The starting design is a 67-residue, arginine-rich minibinder that rests two helices against a largely loop-built patch of its target, a TIGR02217 family protein from Cohaesibacter.

Target sequence: MAAFLEIVFPVKIGLGATGGPQRKTQVVQSGSGKEERNQQWANSRRSWDVGTGIRDIYEAEQVLSFFEDVRGRLSGFLFCDPFDLRSCAILGNPSATDQAIGTGDGATTAFQLTKTYGSANPYMRKISKPKQDSVLVAVDGVALDAADFSVDHTTGLVTLADPPAVDAAVTAGFEFYVPVRFDTDDLSIAWENNALISVPSIPVLELIL

Starting binder sequence: QEREYDLRDAAERRAARREIYRLMAIARRQGRGSPAYRRARRLRAEYIRADARRGRSGVRFRIRLNN

Modelled complex:
């Protein structure tokens, strides 16, 4: 049984999902009431409720079928985050200069797609599931032809035909999916009086690959 | 010497980009106030504009080789 299936959760249902980033912080207080805070996770792990996107019985059936395809919690799959799906602002168009993905050294040709969040203390997120045919690459601000690089859409690794010069900026623009799994092995949906009733929470959790 | 590139041709675009990358590398070593830095930036801007127009007939990009 595959640990990850390269299939996309039904996009129209996913657009109605609710959720966002999660962190884990240990908070300890002394007898004086002073506190110490310790980060438990190096990476944010996003989570969503996709049940909020189900609008009718046909969509409920799609989700149940998809749940069986991935065997509940067993197999990971691709999810389109409705609020974070591009290398740029959600209403913008991706550009080859959107995200810094590395610096040349005259020999290295492989660069991992990443997206950076924040400014004062940036969080660099690995982007492992770029959308097919969406990746743009630039070296020193000059866009490459598509023939001059390749992208492994299952890992987010970009390979350039020519190694960038020492200190050359390597940048990329892209659209992307999030690798996720269901966070439940139990899924029940109730239908009452020929109308869709409230769907229980259907949790989906980001995978760190 | 002056090298001219026909940017409708992929091999010519690649050759032009390689020369720009070489000039940018030199420029970085010489600093932001150097003549090399100003030249490299101008040529990069010219290439970007020419490449954006390469779907039109007759688009050419030139680099003087004697520096």
């Amino acid at each position: 049984m595959a640990a990850f299936l390269e299939i996309v959760f039904p996009v129209k249902i996913g657009l109605g999902a609710t959720g966002g980033p999660q962190r884990k912080t240990q908070v300890v207080q002394s007898g004086s009431g002073k506190e110490e805070r310790n980060q438990q996770w190096a990476n944010s792990r996003r989570s969503w409720d996709v049940g909020t996107g189900i609008r009718d019985i046909y969509e409920a059936e799609q989700v149940l079928s998809f749940f069986e395809d991935v065997r509940g919690r067993l197999s990971g799959f691709l999810f389109c985050d409705p609020f974070d799906l591009r290398s740029c602002a959600i209403l913008g168009n991706p550009s080859a200069t959107d995200q810094a993905i590395g610096t040349g050294d005259g020999a290295t040709t492989a660069f991992q797609l990443t997206k950076t969040y924040g400014s004062a203390n940036p969080y660099m997120r690995k982007i492992s599931k770029p959308k097919q045919d969406s990746v743009l690459v630039a070296v020193d601000g000059v866009a490459l032809d598509a023939a001059d690089f390749s992208v492994d859409h299952t890992t987010g690794l970009v390979t350039l035909a020519d190694p960038p010069a020492v200190d050359a900026a390597v940048t990329a623009g892209f659209e992307f999916y999030v690798p996720v799994r269901f966070d439940t092995d139990d899924l029940s949906i109730a239908w009452e009086n020929n109308a869709l009733i409230s769907v229980p929470s259907i949790p989906v959790l980001e995978l760190i690959l | 010497q002056e090298r001219e590139y026909d940017l409708r041709d992929a091999a010519e675009r690649r050759a032009a980009r390689r020369e720009i990358y070489r000039l940018m590398a030199i420029a970085r070593r010489q600093g932001r106030g150097s003549p090399a830095y100003r030249r490299a930036r101008r040529l990069r801007a010219e290439y970007i504009r020419a490449d954006a127009r390469r779907g039109r007939s007759g688009v050419r990009f030139r680099i003087r080789l004697n520096n």

Every structure and outcome here is a computed prediction, with no measured affinity behind it.

Along the binder's first helix, Arg13, Arg14, Arg17 and Arg18 form salt bridges with an acidic group on the target: Asp145, Asp148 and Asp162. Binder Arg17 and Tyr21 together cover the target's hydrophobic Val139, Val142 and Leu144, while Arg28 pairs with target Asp140. From the second helix, Arg44 and Tyr47 lean on target Val142, and Arg54, in a binder loop, reaches target Asp145.

The first mutant, S57P, is predicted to bind more tightly than the starting design. Neither serine nor proline at this loop position keeps a steady contact with the target, and binder Arg54 loses its salt bridge to target Asp145. Proline may stiffen the loop, but the contacts do not explain the gain. This mutant becomes the current lead.

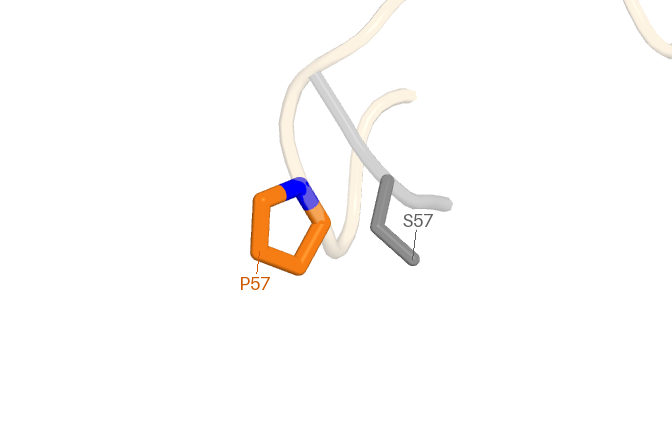
S57P, with the old binder laid onto the new pose, shows the old side chain in gray and the new in orange; target residues, blue in close-ups, are too distant to appear. Only one of the repeated predictions is pictured each time, with dashes for its possible hydrogen bonds; the text follows the consensus of the predictions, so the two can differ.

Combining R13D, R17K and R44H is predicted to impair binding severely, and no reliable bound arrangement emerges. In the current lead, Arg13 pairs with target Asp145, Arg17 with Asp145 and Asp148, and Arg44 hydrogen-bonds to the target backbone at Asp140. Aspartate at 13 would face a like charge, and lysine and histidine have less reach than arginine. Any of the three could contribute, and none is kept.

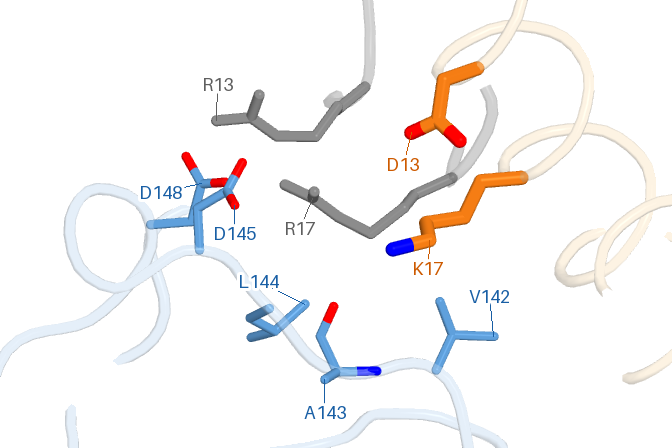
R17K and R13D are overlaid on the earlier pose near target Val142, Leu144, Asp145 and Asp148.

With Y21F and R41E, the design is predicted to bind more tightly. Phe21, on the first helix, retains tyrosine's contacts with target Val139 and Val142 and adds Leu144, suggesting that a ring without a hydroxyl suits this nonpolar patch. Position 41, on the second helix, has no lasting target contact before or after. Their separate effects are unknown, and both substitutions enter the current lead.

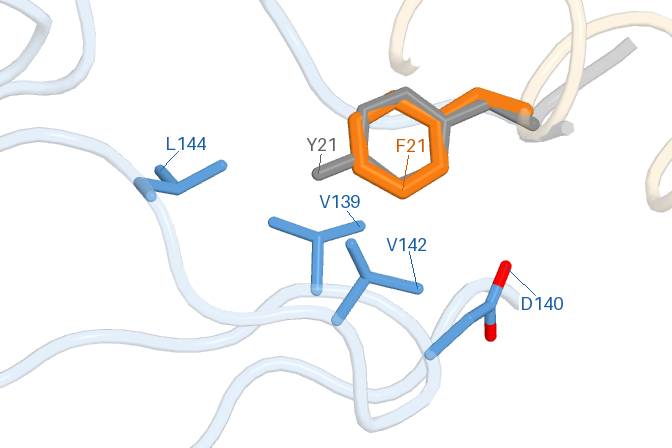
Y21F is shown with target Val139, Asp140, Val142 and Leu144.

The mutant carrying R14N, F21E and R28H is predicted to bind far more weakly, and cannot be placed on the target with confidence. All three sites lie on the first helix. Asparagine lacks the charge with which Arg14 engaged target Asp148 and Asp162, glutamate brings a charge to the hydrophobic patch, and histidine is unlikely to preserve Arg28's salt bridge to target Asp140. The blame cannot be divided, and the current lead stands.

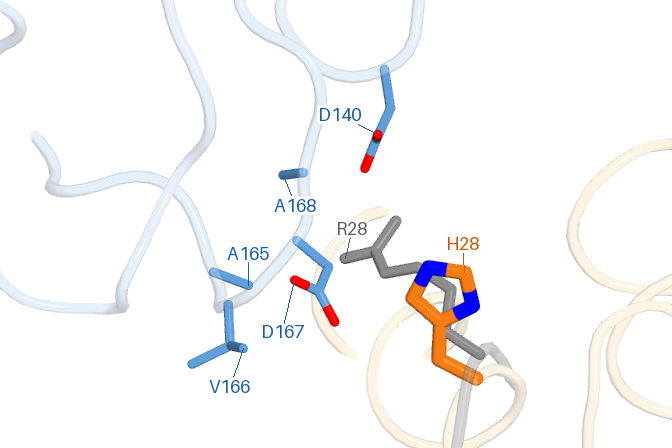
R28H is superimposed on the earlier pose beside target Asp140 and Ala165 through Ala168.

R28W alone is predicted to impair binding greatly. Binder Arg28 does several jobs: it pairs with target Asp140, hydrogen-bonds to the backbone of Val166, and lies against Asp167 and Ala168. Tryptophan offers bulk, but has neither the charge nor the flexible reach, which probably explains why no dependable complex is found. Arginine stays.

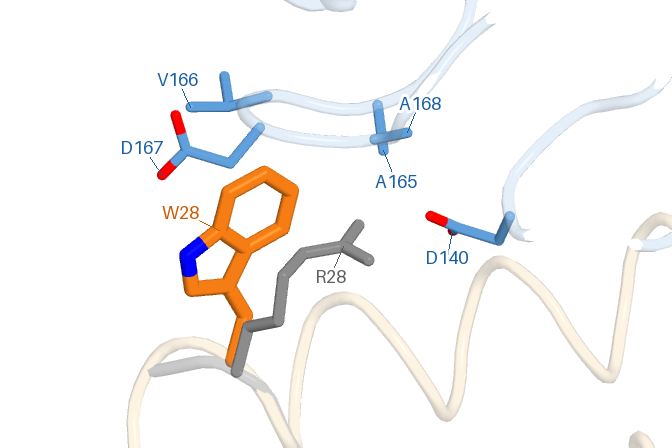
R28W is laid onto the earlier pose, with target Asp140, Val166, Asp167 and Ala168 nearby.

The substitution R17I is predicted to make the design bind much more weakly. Arg17, on the first helix, spans two kinds of target surface, resting on Val142 and Leu144 while its charged tip meets Asp145 and Asp148. Isoleucine can supply only the nonpolar part. The binder adopts a different pose, with Ile17 against target Thr109 and Ala161, so the arginine appears to help set where the helix sits. It is retained.

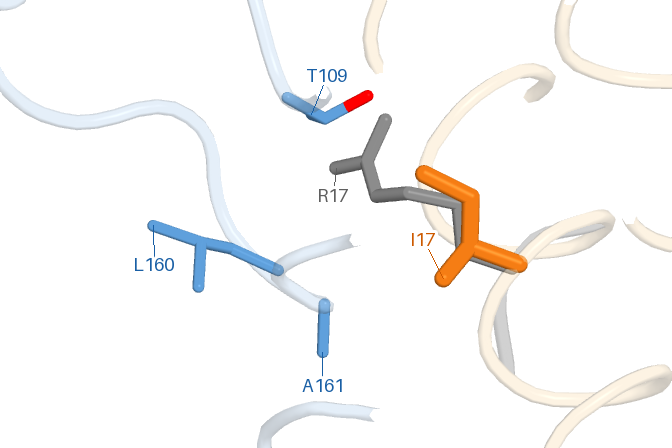
R17I appears with target Thr109, Leu160 and Ala161, the old binder laid onto the new pose.

Together, R17H, M24V and R28E are predicted to impair binding sharply, leaving the binder's placement unresolved. On the first helix, Met24 only grazed target Asp140, whereas Arg17 and Arg28 both made salt bridges. Histidine is short and mostly neutral, and glutamate at 28 would probably repel target Asp140. The lost arginines are the likelier cause, although valine's effect is not isolated. The current lead is unchanged.

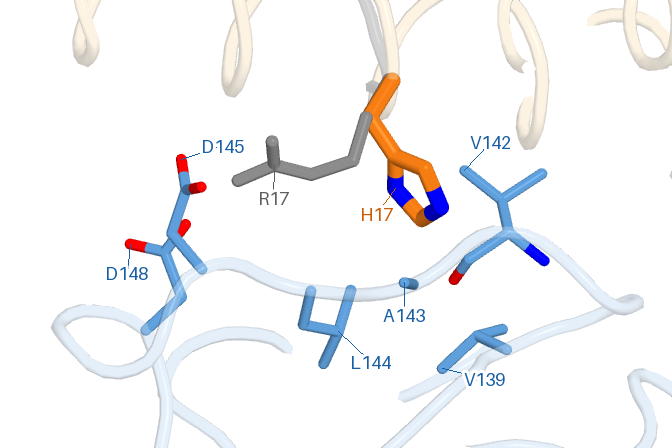
R17H is overlaid on the earlier pose among target Val139, Val142, Leu144, Asp145 and Asp148.

The R28V mutant is predicted to bind far more weakly, with no trustworthy pose, and is set aside. Valine is uncharged and too short to reproduce arginine's links to target Asp140 and the Val166 backbone. Since both a large and a small hydrophobic residue fare badly here, the site seems to need arginine's charge and hydrogen bonding rather than a particular volume.

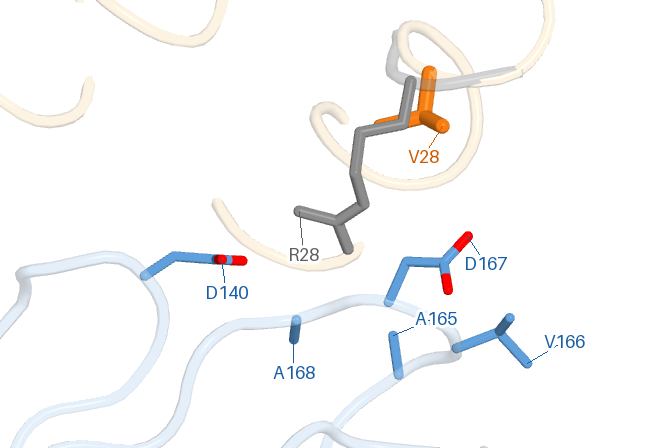
R28V is placed in the earlier pose alongside target Asp140 and Ala165 through Ala168.

On the second helix, R44Q is predicted to impair binding heavily. Arg44 hydrogen-bonds to the backbone of target Asp140 and lies against Val142, while the glutamine mutant yields no convincing complex. Glutamine can also donate hydrogen bonds, so the missing ingredient may be length, or positive charge near an acidic surface. The current lead keeps Arg44.

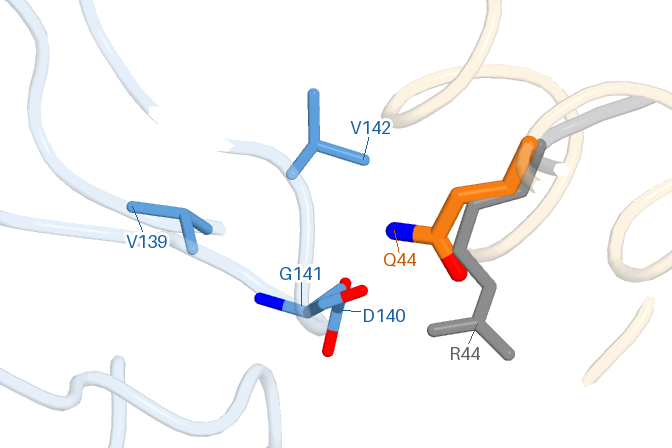
R44Q is superimposed on the earlier pose next to target Val139, Asp140, Gly141 and Val142.

A mutant with A10K, R14F and I48R is predicted to bind much more weakly, and its position on the target is uncertain. Ala10 on the first helix and Ile48 on the second only brushed target Asp145 and Gly141, respectively. Phenylalanine cannot replace Arg14's salt bridges to target Asp148 and Asp162, and the longer side chains at 10 and 48 might crowd the interface. Whatever the cause, the added positive charges do not rescue this combination, which is dropped.

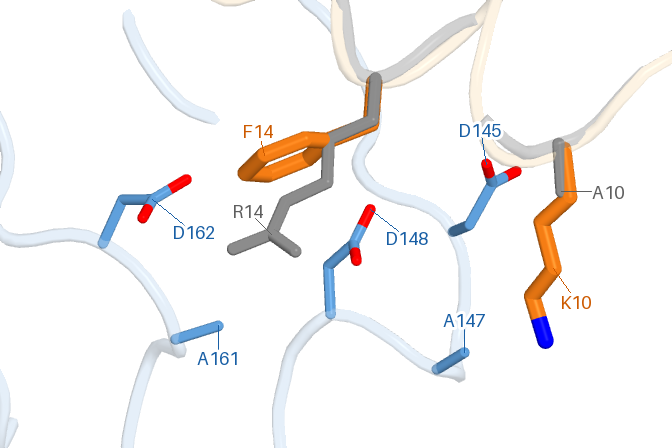
R14F and A10K are laid onto the earlier pose near target Asp145, Asp148 and Asp162.

Introducing R8S, F21H and E41R is predicted to impair binding greatly. Loop position 8 stays out of steady contact. His21 touches target Val142 and Leu144 but loses Val139, and the binder shifts, with Arg41 now pairing with target Asp162 while Arg14 loses that partner. The more polar ring may fit the hydrophobic patch less well, though it is not tested alone. A new salt bridge evidently need not mean a better interface, and the current lead remains.

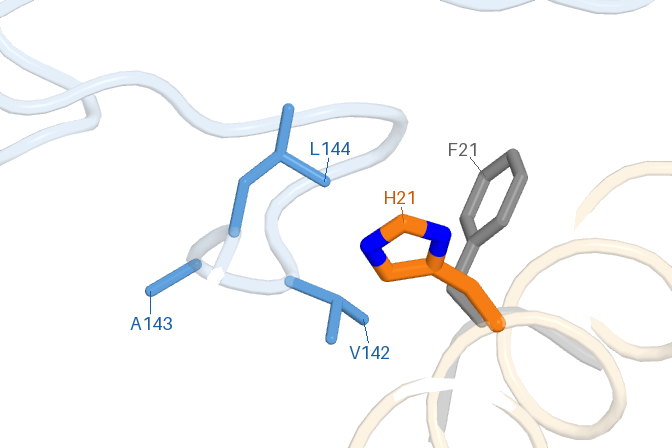
F21H is shown with target Val142, Ala143 and Leu144, the old binder laid onto the new pose.

The pair R13H and A25R gives a mutant predicted to bind far more weakly, without a well-defined pose. Both sites are on the first helix. Histidine would probably forfeit Arg13's salt bridge to target Asp145, and arginine may be too large where Ala25 just skimmed target Ala165. Either could be responsible, and neither is carried forward.

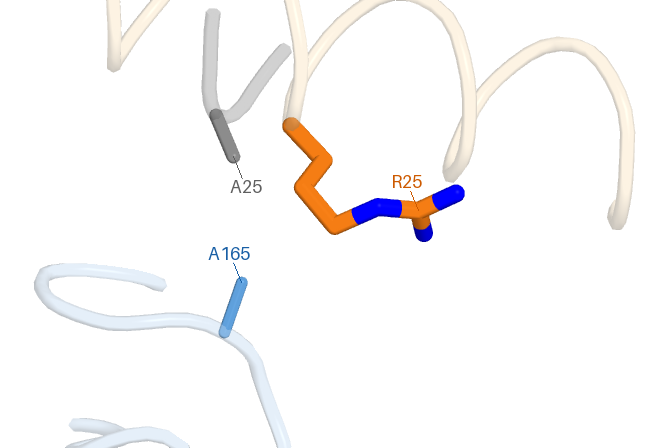
A25R is shown beside target Ala165.

The combination of M24F, A27G and G55D is predicted to improve binding. On the first helix, Phe24 settles against target Asp140, which methionine hardly reached, and elsewhere binder Arg44 gains contact with target Gly141. Position 27 in that helix and position 55 in a loop have no persistent target contact in either design. The broad ring is a plausible source of the gain, but the three arrive together, and all join the current lead.

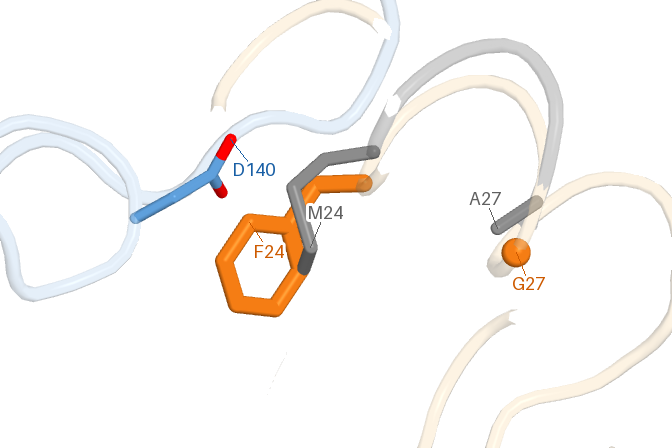
M24F and A27G are shown with target Asp140.

With R13H and R17H, the design is predicted to bind much more weakly, and no credible docking is found. The two arginines sit a turn apart on the first helix and share target Asp145, with Arg17 also engaging Asp148, Val142 and Leu144. Histidines probably lack the reach and charge to sustain this network, so both arginines stay.

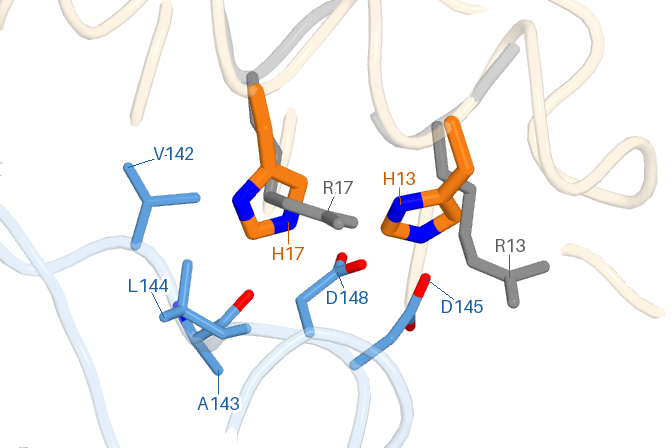
R17H and R13H are overlaid on the earlier pose by target Val142, Leu144, Asp145 and Asp148.

The single substitution F24H is predicted to impair binding. His24 makes only glancing contact with target Asp140, where phenylalanine lay against it. This isolates binder position 24 and suggests that the larger, nonpolar ring provides useful packing, even beside an acidic residue. Phe24 is kept.

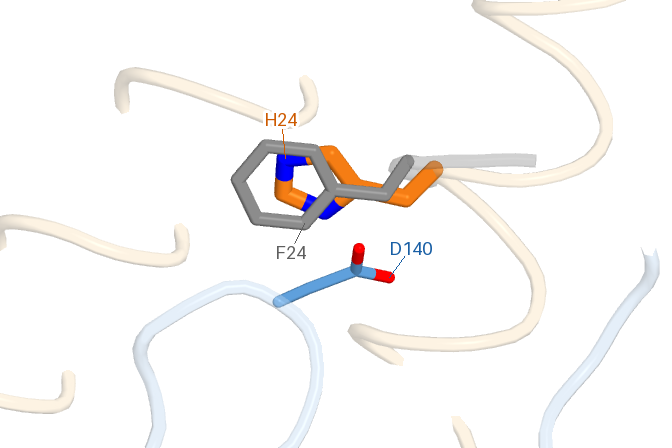
F24H is shown next to target Asp140.

The best design overall carries Y21F, M24F, A27G, R41E, G55D and S57P. It is predicted to bind far more tightly than the starting design, and its interface is modelled with confidence.

Final binder sequence: QEREYDLRDAAERRAARREIFRLFAIGRRQGRGSPAYRRAERLRAEYIRADARRDRPGVRFRIRLNN

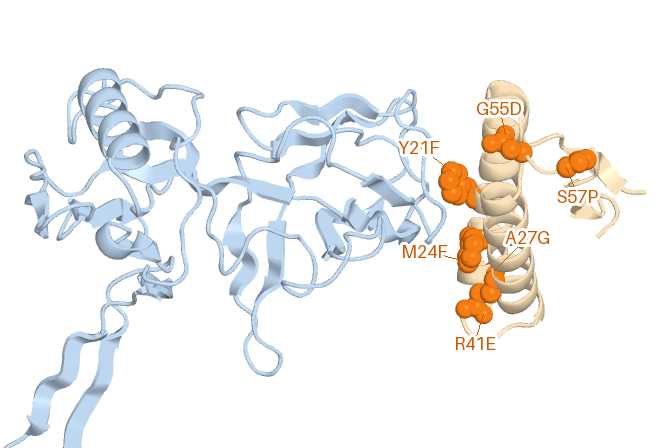
The whole final complex shows the target in pale blue and the binder in pale orange, with side chains that differ from the start as orange spheres.

Against this target, the predictions favor aromatic packing surrounded by long, positively charged side chains. The clearest evidence is for three binder arginines: Arg17, spanning the target's hydrophobic patch and its Asp145 and Asp148; Arg28, joining Asp140 to the Val166 backbone; and Arg44, at the Asp140 backbone. Binder Arg13, Arg14 and Arg18 add salt bridges to target Asp145, Asp148 and Asp162, respectively, although none is tested alone.

Phenylalanine is favored at binder position 24, against target Asp140, and appears well suited to position 21, over Val139, Val142 and Leu144, with binder Tyr47 also covering Val142. The predictions argue against trading the interface arginines for shorter, neutral or acidic residues and, less directly, against putting polar or charged side chains on the hydrophobic patch.